# Mutations at the interface of a minibinder and an alpha/beta hydrolase

The starting design was a 76-residue minibinder set against an alpha/beta hydrolase family protein from Pseudonocardiaceae. All structures and outcomes described here were computed, not measured by experiment.

Target sequence: MVGGVSLGAHVAARWAVANPDRCAGLVLALPAWTGTPDGAPAALAARASAEIVRTQGLATALSGTSGWLHDELTRAWHGYGEQLVPHLEEAAESLAPTLDELGSLDVPVGIVGCTDDPVHPIAVARAWAQALPRAVLVTTTLDAYPHALGRAVQAWRQAR

Starting design: MKTYSNVERLEFKKENGKKTVRIYYRKPDGTLGVDDVDVDDLGKNPDIPVDLAKEIFRLLKEEDIEFTFYLNSAFL

Backbone model:
Amino acid sequence: MVGGVSLGAHVAARWAVANPDRCAGLVLALPAWTGTPDGAPAALAARASAEIVRTQGLATALSGTSGWLHDELTRAWHGYGEQLVPHLEEAAESLAPTLDELGSLDVPVGIVGCTDDPVHPIAVARAWAQALPRAVLVTTTLDAYPHALGRAVQAWRQAR
Amino acid sequence: MKTYSNVERLEFKKENGKKTVRIYYRKPDGTLGVDDVDVDDLGKNPDIPVDLAKEIFRLLKEEDIEFTFYLNSAFL
């Protein structure tokens, strides 16, 4: 089985598309776009964050976040060091699977999406769930997301 | 137990009859670090989501399923 969060959801799903005989199922959280990132909120946010880090520093880039998200991004982004800006820029240009590619995956999939996440619009998670032949979608809020990831595993069990 | 500040990928697997987690983390110099950790020690690591680790561990134990999870946090 393979899974991932945000950029990791794109990586996991693209791997499954390229390796259909090796994937028993997927657990996907907060997909950010379909296919190319063109105009996607997460891609714009990643580029904006990279520019703020470059010109004003990491603390300024994180100042607009709060709660568990702030703690998570502080931990993750701090660990990149000098590689953070290149990482954000590269991620913002990376591919997600297309809806047609997702439609080729006849494996059980659990998906979690947030109804109030402007960076990971719920419409993307809904589009992925509709394209995937055997998907169950769990919806949550940003505040409840850390607890919803286990529900995405249970959604995968339901899709089997 | 070693603390990991930038975990990018977890691989839950069974090697030589032992259940382990391979932790892939990004070092400050840009190189990839790799360590194997006993699955029983995951709940003690503050840098790994405890609920995710518990749920994946339960899947490995009950379903005999190997699992790879990508934790890359590039977006808000």

The binder's fourth strand lay alongside the target's N-terminal strand, with Thr68 and Tyr70 making backbone hydrogen bonds to target Met1, Gly3 and Val5. In the following loop, binder Phe75 rested against target Leu7, Trp33 and Ala91. The binder's second helix placed Leu59 on target Val153 and Trp156, while its Glu62 and Glu63 formed salt bridges with target arginines. Binder Asn6, Glu8 and Arg26 gathered around target Tyr80. Every mutation below was made in the binder, and the starting design served as the first running best.

## 1. Thr68Met and Phe75Trp

Following Thr68Met and Phe75Trp, the target was predicted to be bound far worse than by the running best. The variant could not be placed reliably, so its contacts were unknown. Methionine may have supported the paired strand less well than threonine, or tryptophan may have been too large for the site of binder Phe75.

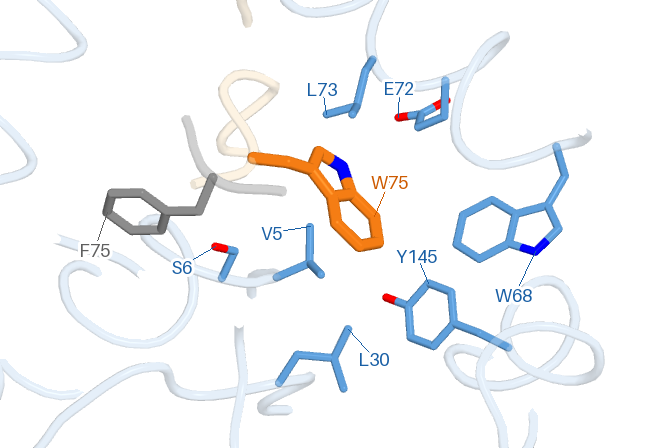
Phe75Trp is shown with the old side chain gray, the new one orange and target residues, including Leu30, Trp68 and Leu73, blue. Each close-up shows one of several predicted models, with close polar atoms joined by dashes; the description keeps to bonds found in a majority of the models.

## 2. Ser5Glu and Leu76Phe

Applied to this binder, Ser5Glu and Leu76Phe were predicted to be strongly detrimental to binding. Loop position 5 stayed peripheral, while the terminal phenylalanine settled against target Leu69, Val119 and His120, where leucine had made little contact. Elsewhere, binder Arg26 left target Tyr80 and binder Glu55 left target Val153 and Gln154. These shifts offered no clear explanation for so large a decline.

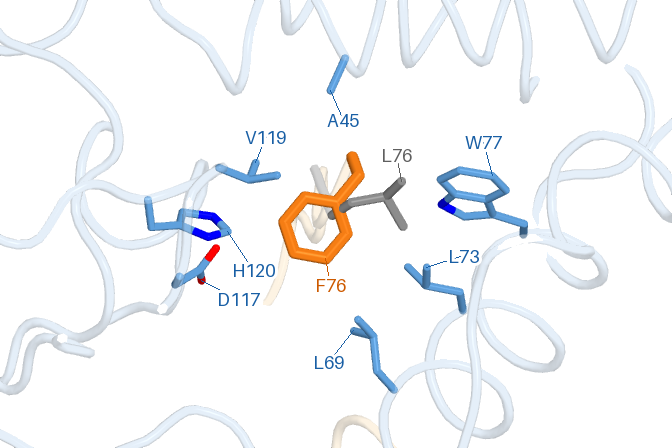
Leu76Phe is shown with target Leu69, Val119 and His120.

## 3. Asn6Val and Ala74Gly

For this binder, Asn6Val and Ala74Gly helped predicted binding, and the variant became the running best. On the first strand, valine kept asparagine's contacts with target Gly79 and Tyr80 and added Ala76. In the loop, glycine traded packing against target Leu7 and His87 for a backbone hydrogen bond to target Trp77. Either valine's nonpolar, strand-favoring side chain or glycine's backbone freedom could have contributed.

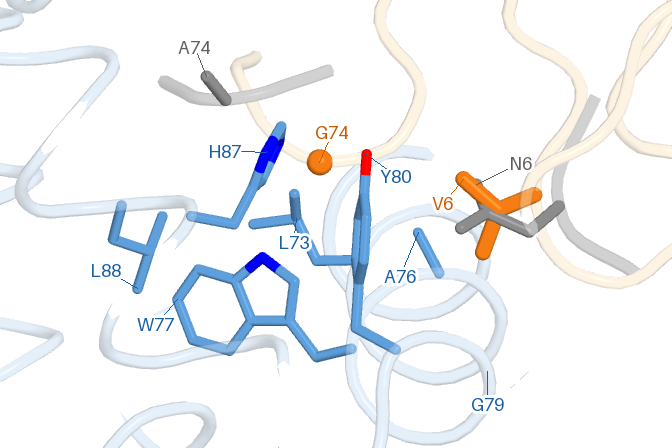
Asn6Val and Ala74Gly are shown with target Ala76, Trp77, Tyr80 and His87.

## 4. Asp47Glu and Phe67Asn

Following Asp47Glu and Phe67Asn, predicted binding fell far below that of the running best, and no dependable complex emerged. Binder Asp47 had formed a salt bridge from a loop to target Arg75, and binder Phe67 had covered target Met1, Val2, Gly3 and Val27. A small polar amide was probably a poor substitute on that hydrophobic patch.

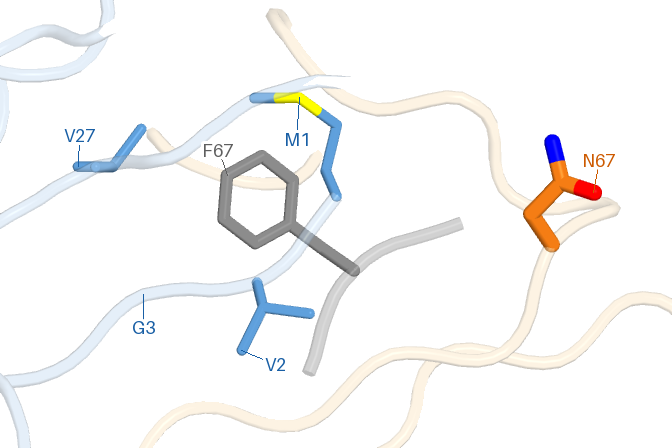
Phe67Asn, laid onto the earlier pose, is shown with target Met1, Val2, Gly3 and Val27.

## 5. Tyr70Glu and Phe75Trp

Applied together, Tyr70Glu and Phe75Trp were predicted to be highly detrimental, leaving the binder's position uncertain. Tyrosine had lain against target Val2, Gly8, Val11 and Ala12, a nonpolar surface where burying a carboxylate should be costly. Phe75Trp had now accompanied two large declines, although never on its own.

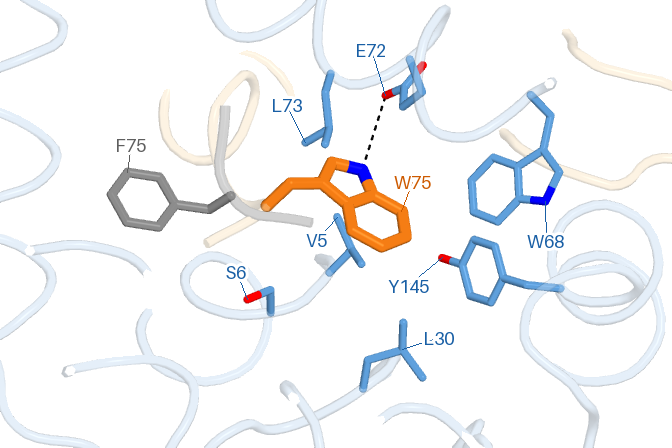
Phe75Trp is shown with target Val5, Leu30, Trp68 and Leu73.

## 6. Asp51His and Arg58His

For this binder, Asp51His and Arg58His hindered modelled binding. The loop histidine at 51 met target Trp68 and Pro146, whereas aspartate had only grazed the surface. The helix mutation removed a positive charge near target Arg157. Both changes looked reasonable locally, but binder Pro46 and Asp47 lost their contacts with target Arg75, and the cause remained unclear.

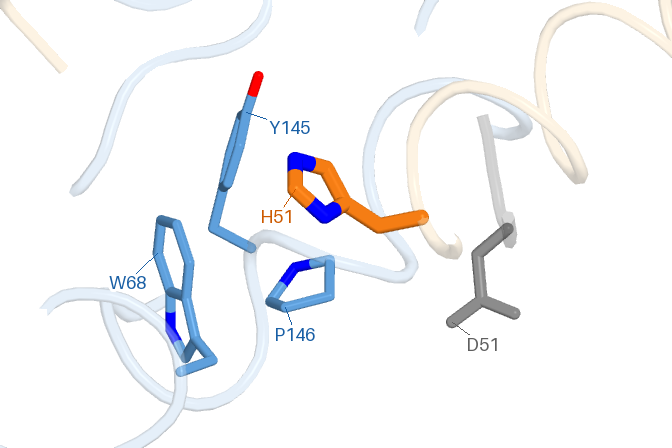
Asp51His is shown with target Trp68, Tyr145 and Pro146, with the old binder laid onto the new pose.

## 7. Asp47Thr and Phe69Ser

Following Asp47Thr and Phe69Ser, the target was expected to be bound far worse than by the running best. No trustworthy arrangement was found. Threonine removed the charge that had paired with target Arg75, and serine removed a ring lying over target Gly3, Gly4 and Val5. Glycines leave the backbone exposed, and serine was probably too small to cover it.

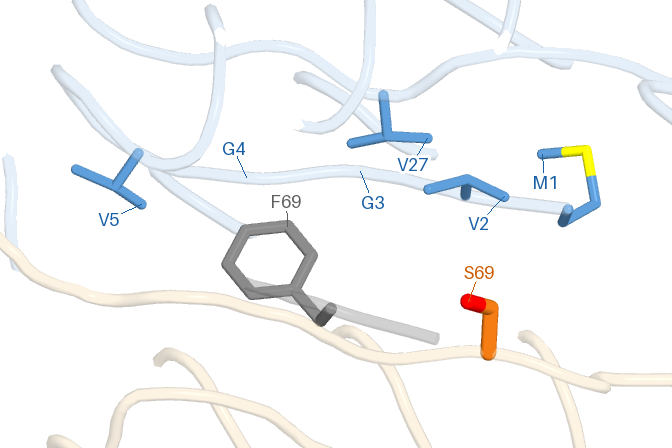
Phe69Ser, laid onto the earlier pose, is shown with target Gly3, Gly4 and Val5.

## 8. Glu55Asp and Ile56Ala

Applied to this binder, Glu55Asp and Ile56Ala were predicted to be beneficial, and both joined the running best. Aspartate gave up glutamate's contact with target Val153 and hydrogen bond to Gln154. Alanine rested on target Leu149, whereas isoleucine had only brushed Val153. Binder Leu52 moved from target Leu149 to Trp68, Glu72 and Pro146, suggesting that shorter side chains on the second helix let this region settle differently. The gain came despite losing the salt bridge to target Arg75.

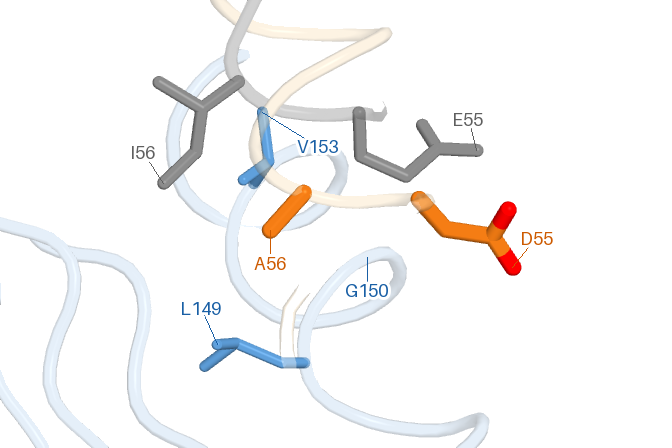
Glu55Asp and Ile56Ala are shown with target Leu149, Gly150 and Val153, with the old binder laid onto the new pose.

## 9. Ser5Asp and Leu52His

For this binder, Ser5Asp and Leu52His were computed to hinder binding. Position 5 still touched target Gly79. Histidine in the loop retained target Glu72 and Pro146 but lost Trp68, as did binder Leu76. The polar ring may have suited this partly hydrophobic site less well than leucine.

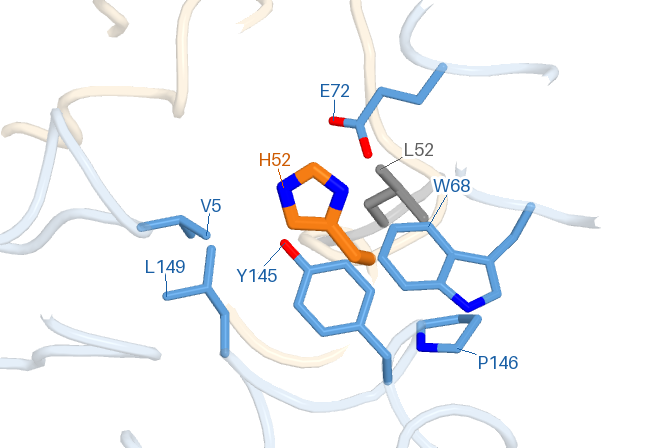
Leu52His is shown with target Trp68, Glu72 and Pro146.

## 10. Leu52His and Gly74Ala

Following Leu52His and Gly74Ala, the target was predicted to be bound worse than by the running best. Histidine lay against target Tyr145 and Pro146, abandoning Trp68 and Glu72. Restoring alanine at 74 was accompanied by loss of the backbone bond to target Trp77 and of hydrogen bonds from binder Asn72 and Ser73. Either mutation could have been responsible.

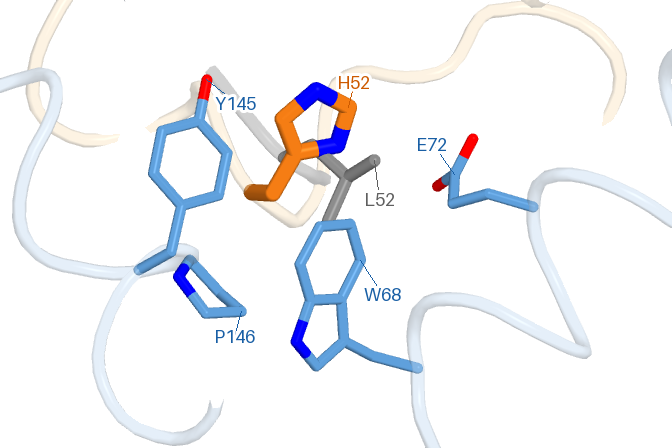
Leu52His is shown with target Trp68, Glu72, Tyr145 and Pro146.

## 11. Leu71Val and Asn72Asp

Applied to this binder, Leu71Val and Asn72Asp were predicted to be detrimental. Loop position 71 remained marginal. Asparagine had touched target Val5 and hydrogen-bonded to target Glu72, but aspartate bonded to target Tyr80 and His87 instead, perhaps repelled by the glutamate. Binder Glu8 and Arg26 lost their own contacts with Tyr80, which may have offset the new bonds.

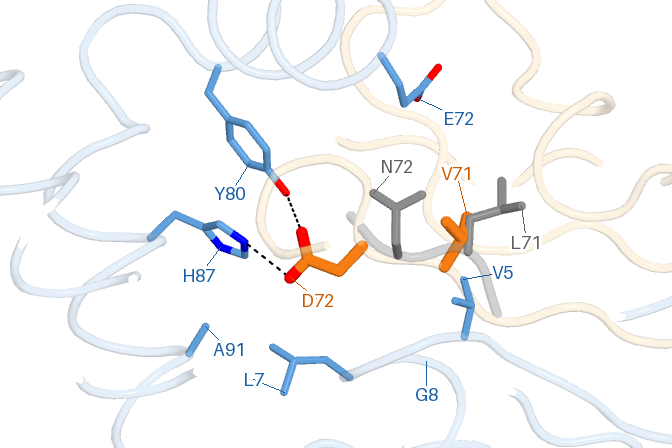
Asn72Asp and Leu71Val are shown with target Val5, Glu72, Tyr80 and His87.

## 12. Ser5Asn and Leu52His

For this binder, Ser5Asn and Leu52His hindered predicted binding. Asparagine drew back from target Gly79, and histidine kept only target Pro146 among leucine's partners. Every variant carrying Leu52His had declined and lost that position's contact with target Trp68, which implicated the mutation without isolating it.

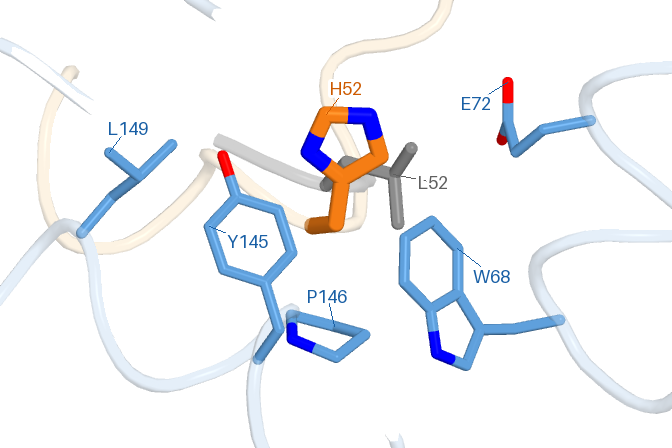
Leu52His is shown with target Trp68, Pro146 and Leu149.

## 13. Ala56Val and Gly74Val

Following Ala56Val and Gly74Val, modelled binding was far worse than that of the running best. The helix valine kept target Leu149 and added Val153. The loop valine lost glycine's bond to target Trp77, and binder Asn72 left target Val5 and Glu72. Similar losses with alanine suggested that this loop conformation depended on glycine.

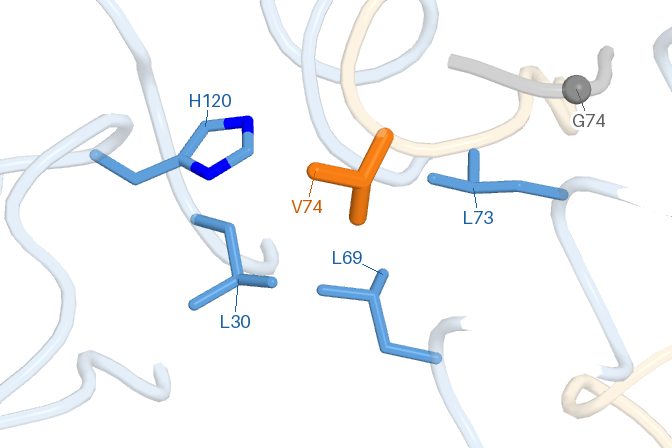
Gly74Val is shown with target Leu30, Leu69, Leu73 and His120, with the old binder laid onto the new pose.

## 14. Gly30Thr and Ser73Ile

Applied together, Gly30Thr and Ser73Ile were predicted to be severely detrimental. Threonine on the third strand made firmer contact with target Gln83. Isoleucine lost serine's backbone hydrogen bonds to target Tyr80 and His87, and binder Asn72 again lost its partners. The bulky, branched side chain may have distorted the loop.

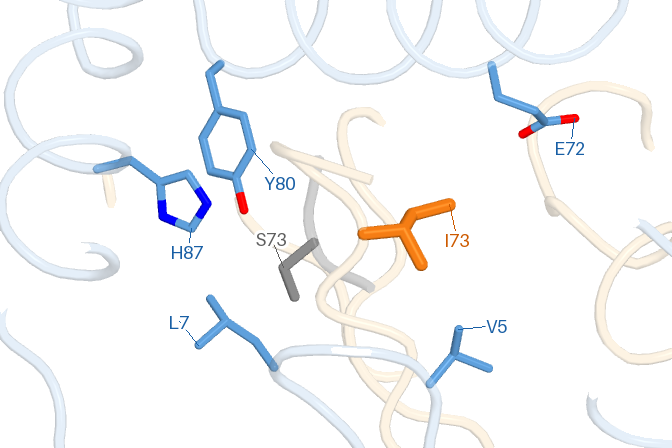
Ser73Ile is shown with target Val5, Tyr80 and His87.

## 15. Pro49Lys and Asn72Tyr

For this binder, Pro49Lys and Asn72Tyr were expected to hinder binding. Lysine did not reproduce the loop proline's packing against target Arg75. Tyrosine reached target Leu7, Gly8 and Val11 but, like aspartate before it, forfeited the hydrogen bond to target Glu72. Binder Leu52 also lost target Trp68 and Glu72, so the added surface apparently did not compensate.

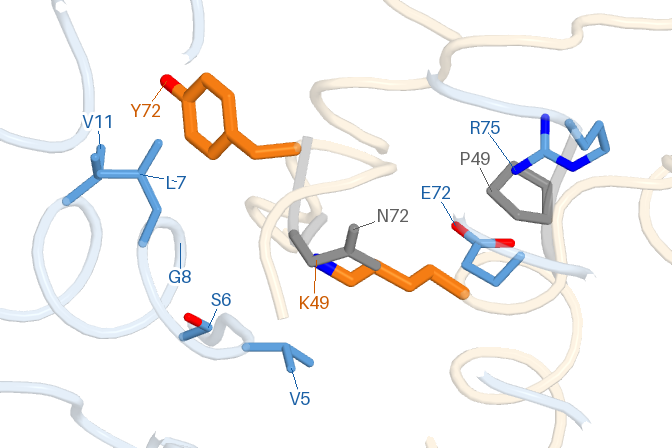
Asn72Tyr and Pro49Lys are shown with target Leu7, Val11, Glu72 and Arg75.

## 16. Leu52Phe and Glu62Ala

Following Leu52Phe and Glu62Ala, the target was predicted to be bound far worse than by the running best. Phenylalanine kept target Trp68 and Pro146 and exchanged Glu72 for Val5, possibly displacing binder Phe69 and Asn72, which both lost that valine. Alanine removed a salt bridge from the second helix to target Arg157. The two effects could not be separated.

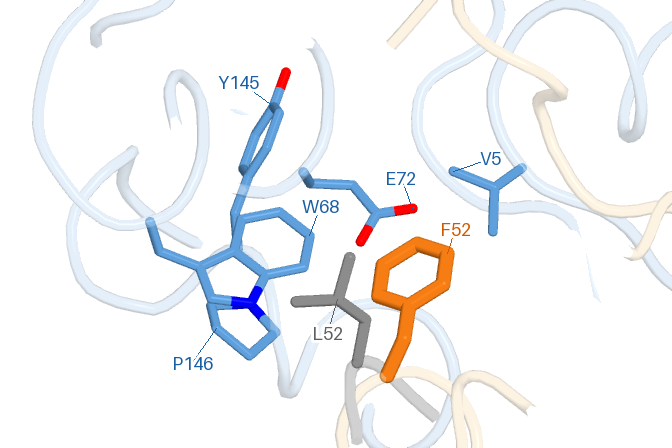
Leu52Phe is shown with target Val5, Trp68 and Pro146.

## The best design and what the predictions favored

The best design came from round 8 and carried Asn6Val, Glu55Asp, Ile56Ala and Ala74Gly. Its interface was modelled with confidence, and its predicted binding was far better than that of the starting design.

Final design: MKTYSVVERLEFKKENGKKTVRIYYRKPDGTLGVDDVDVDDLGKNPDIPVDLAKDAFRLLKEEDIEFTFYLNSGFL

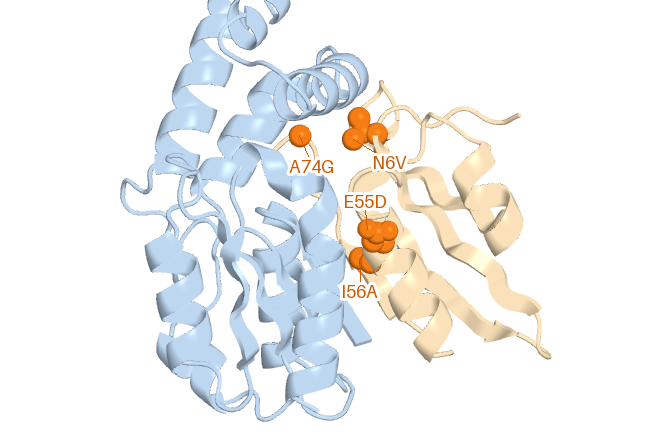
The final complex is shown with the target pale blue, the binder pale orange and the side chains that differ from the start as orange spheres.

Because mutations came in pairs, preferences at single positions remained inferences. The predictions favored a binder strand paired with the target's N-terminus, with aromatic side chains at 67, 69 and 70 covering nonpolar surface. In the following loop, they favored Asn72, Ser73 and Gly74 for hydrogen bonding and Phe75 for packing. They also favored valine at 6 beside target Tyr80, leucine at 52 against target Trp68, and short side chains at 55 and 56. Binder Leu59 and the acidic pair at 62 and 63 complemented target Val153, Arg157 and Arg160, although 59 and 63 were never varied.

The predictions argued against polar replacements for the strand aromatics, larger residues at binder positions 72 to 76, rings at 52 and removal of the charge at 62. They generally disfavored new contacts gained at the expense of the loop's hydrogen bonds or neighboring packing.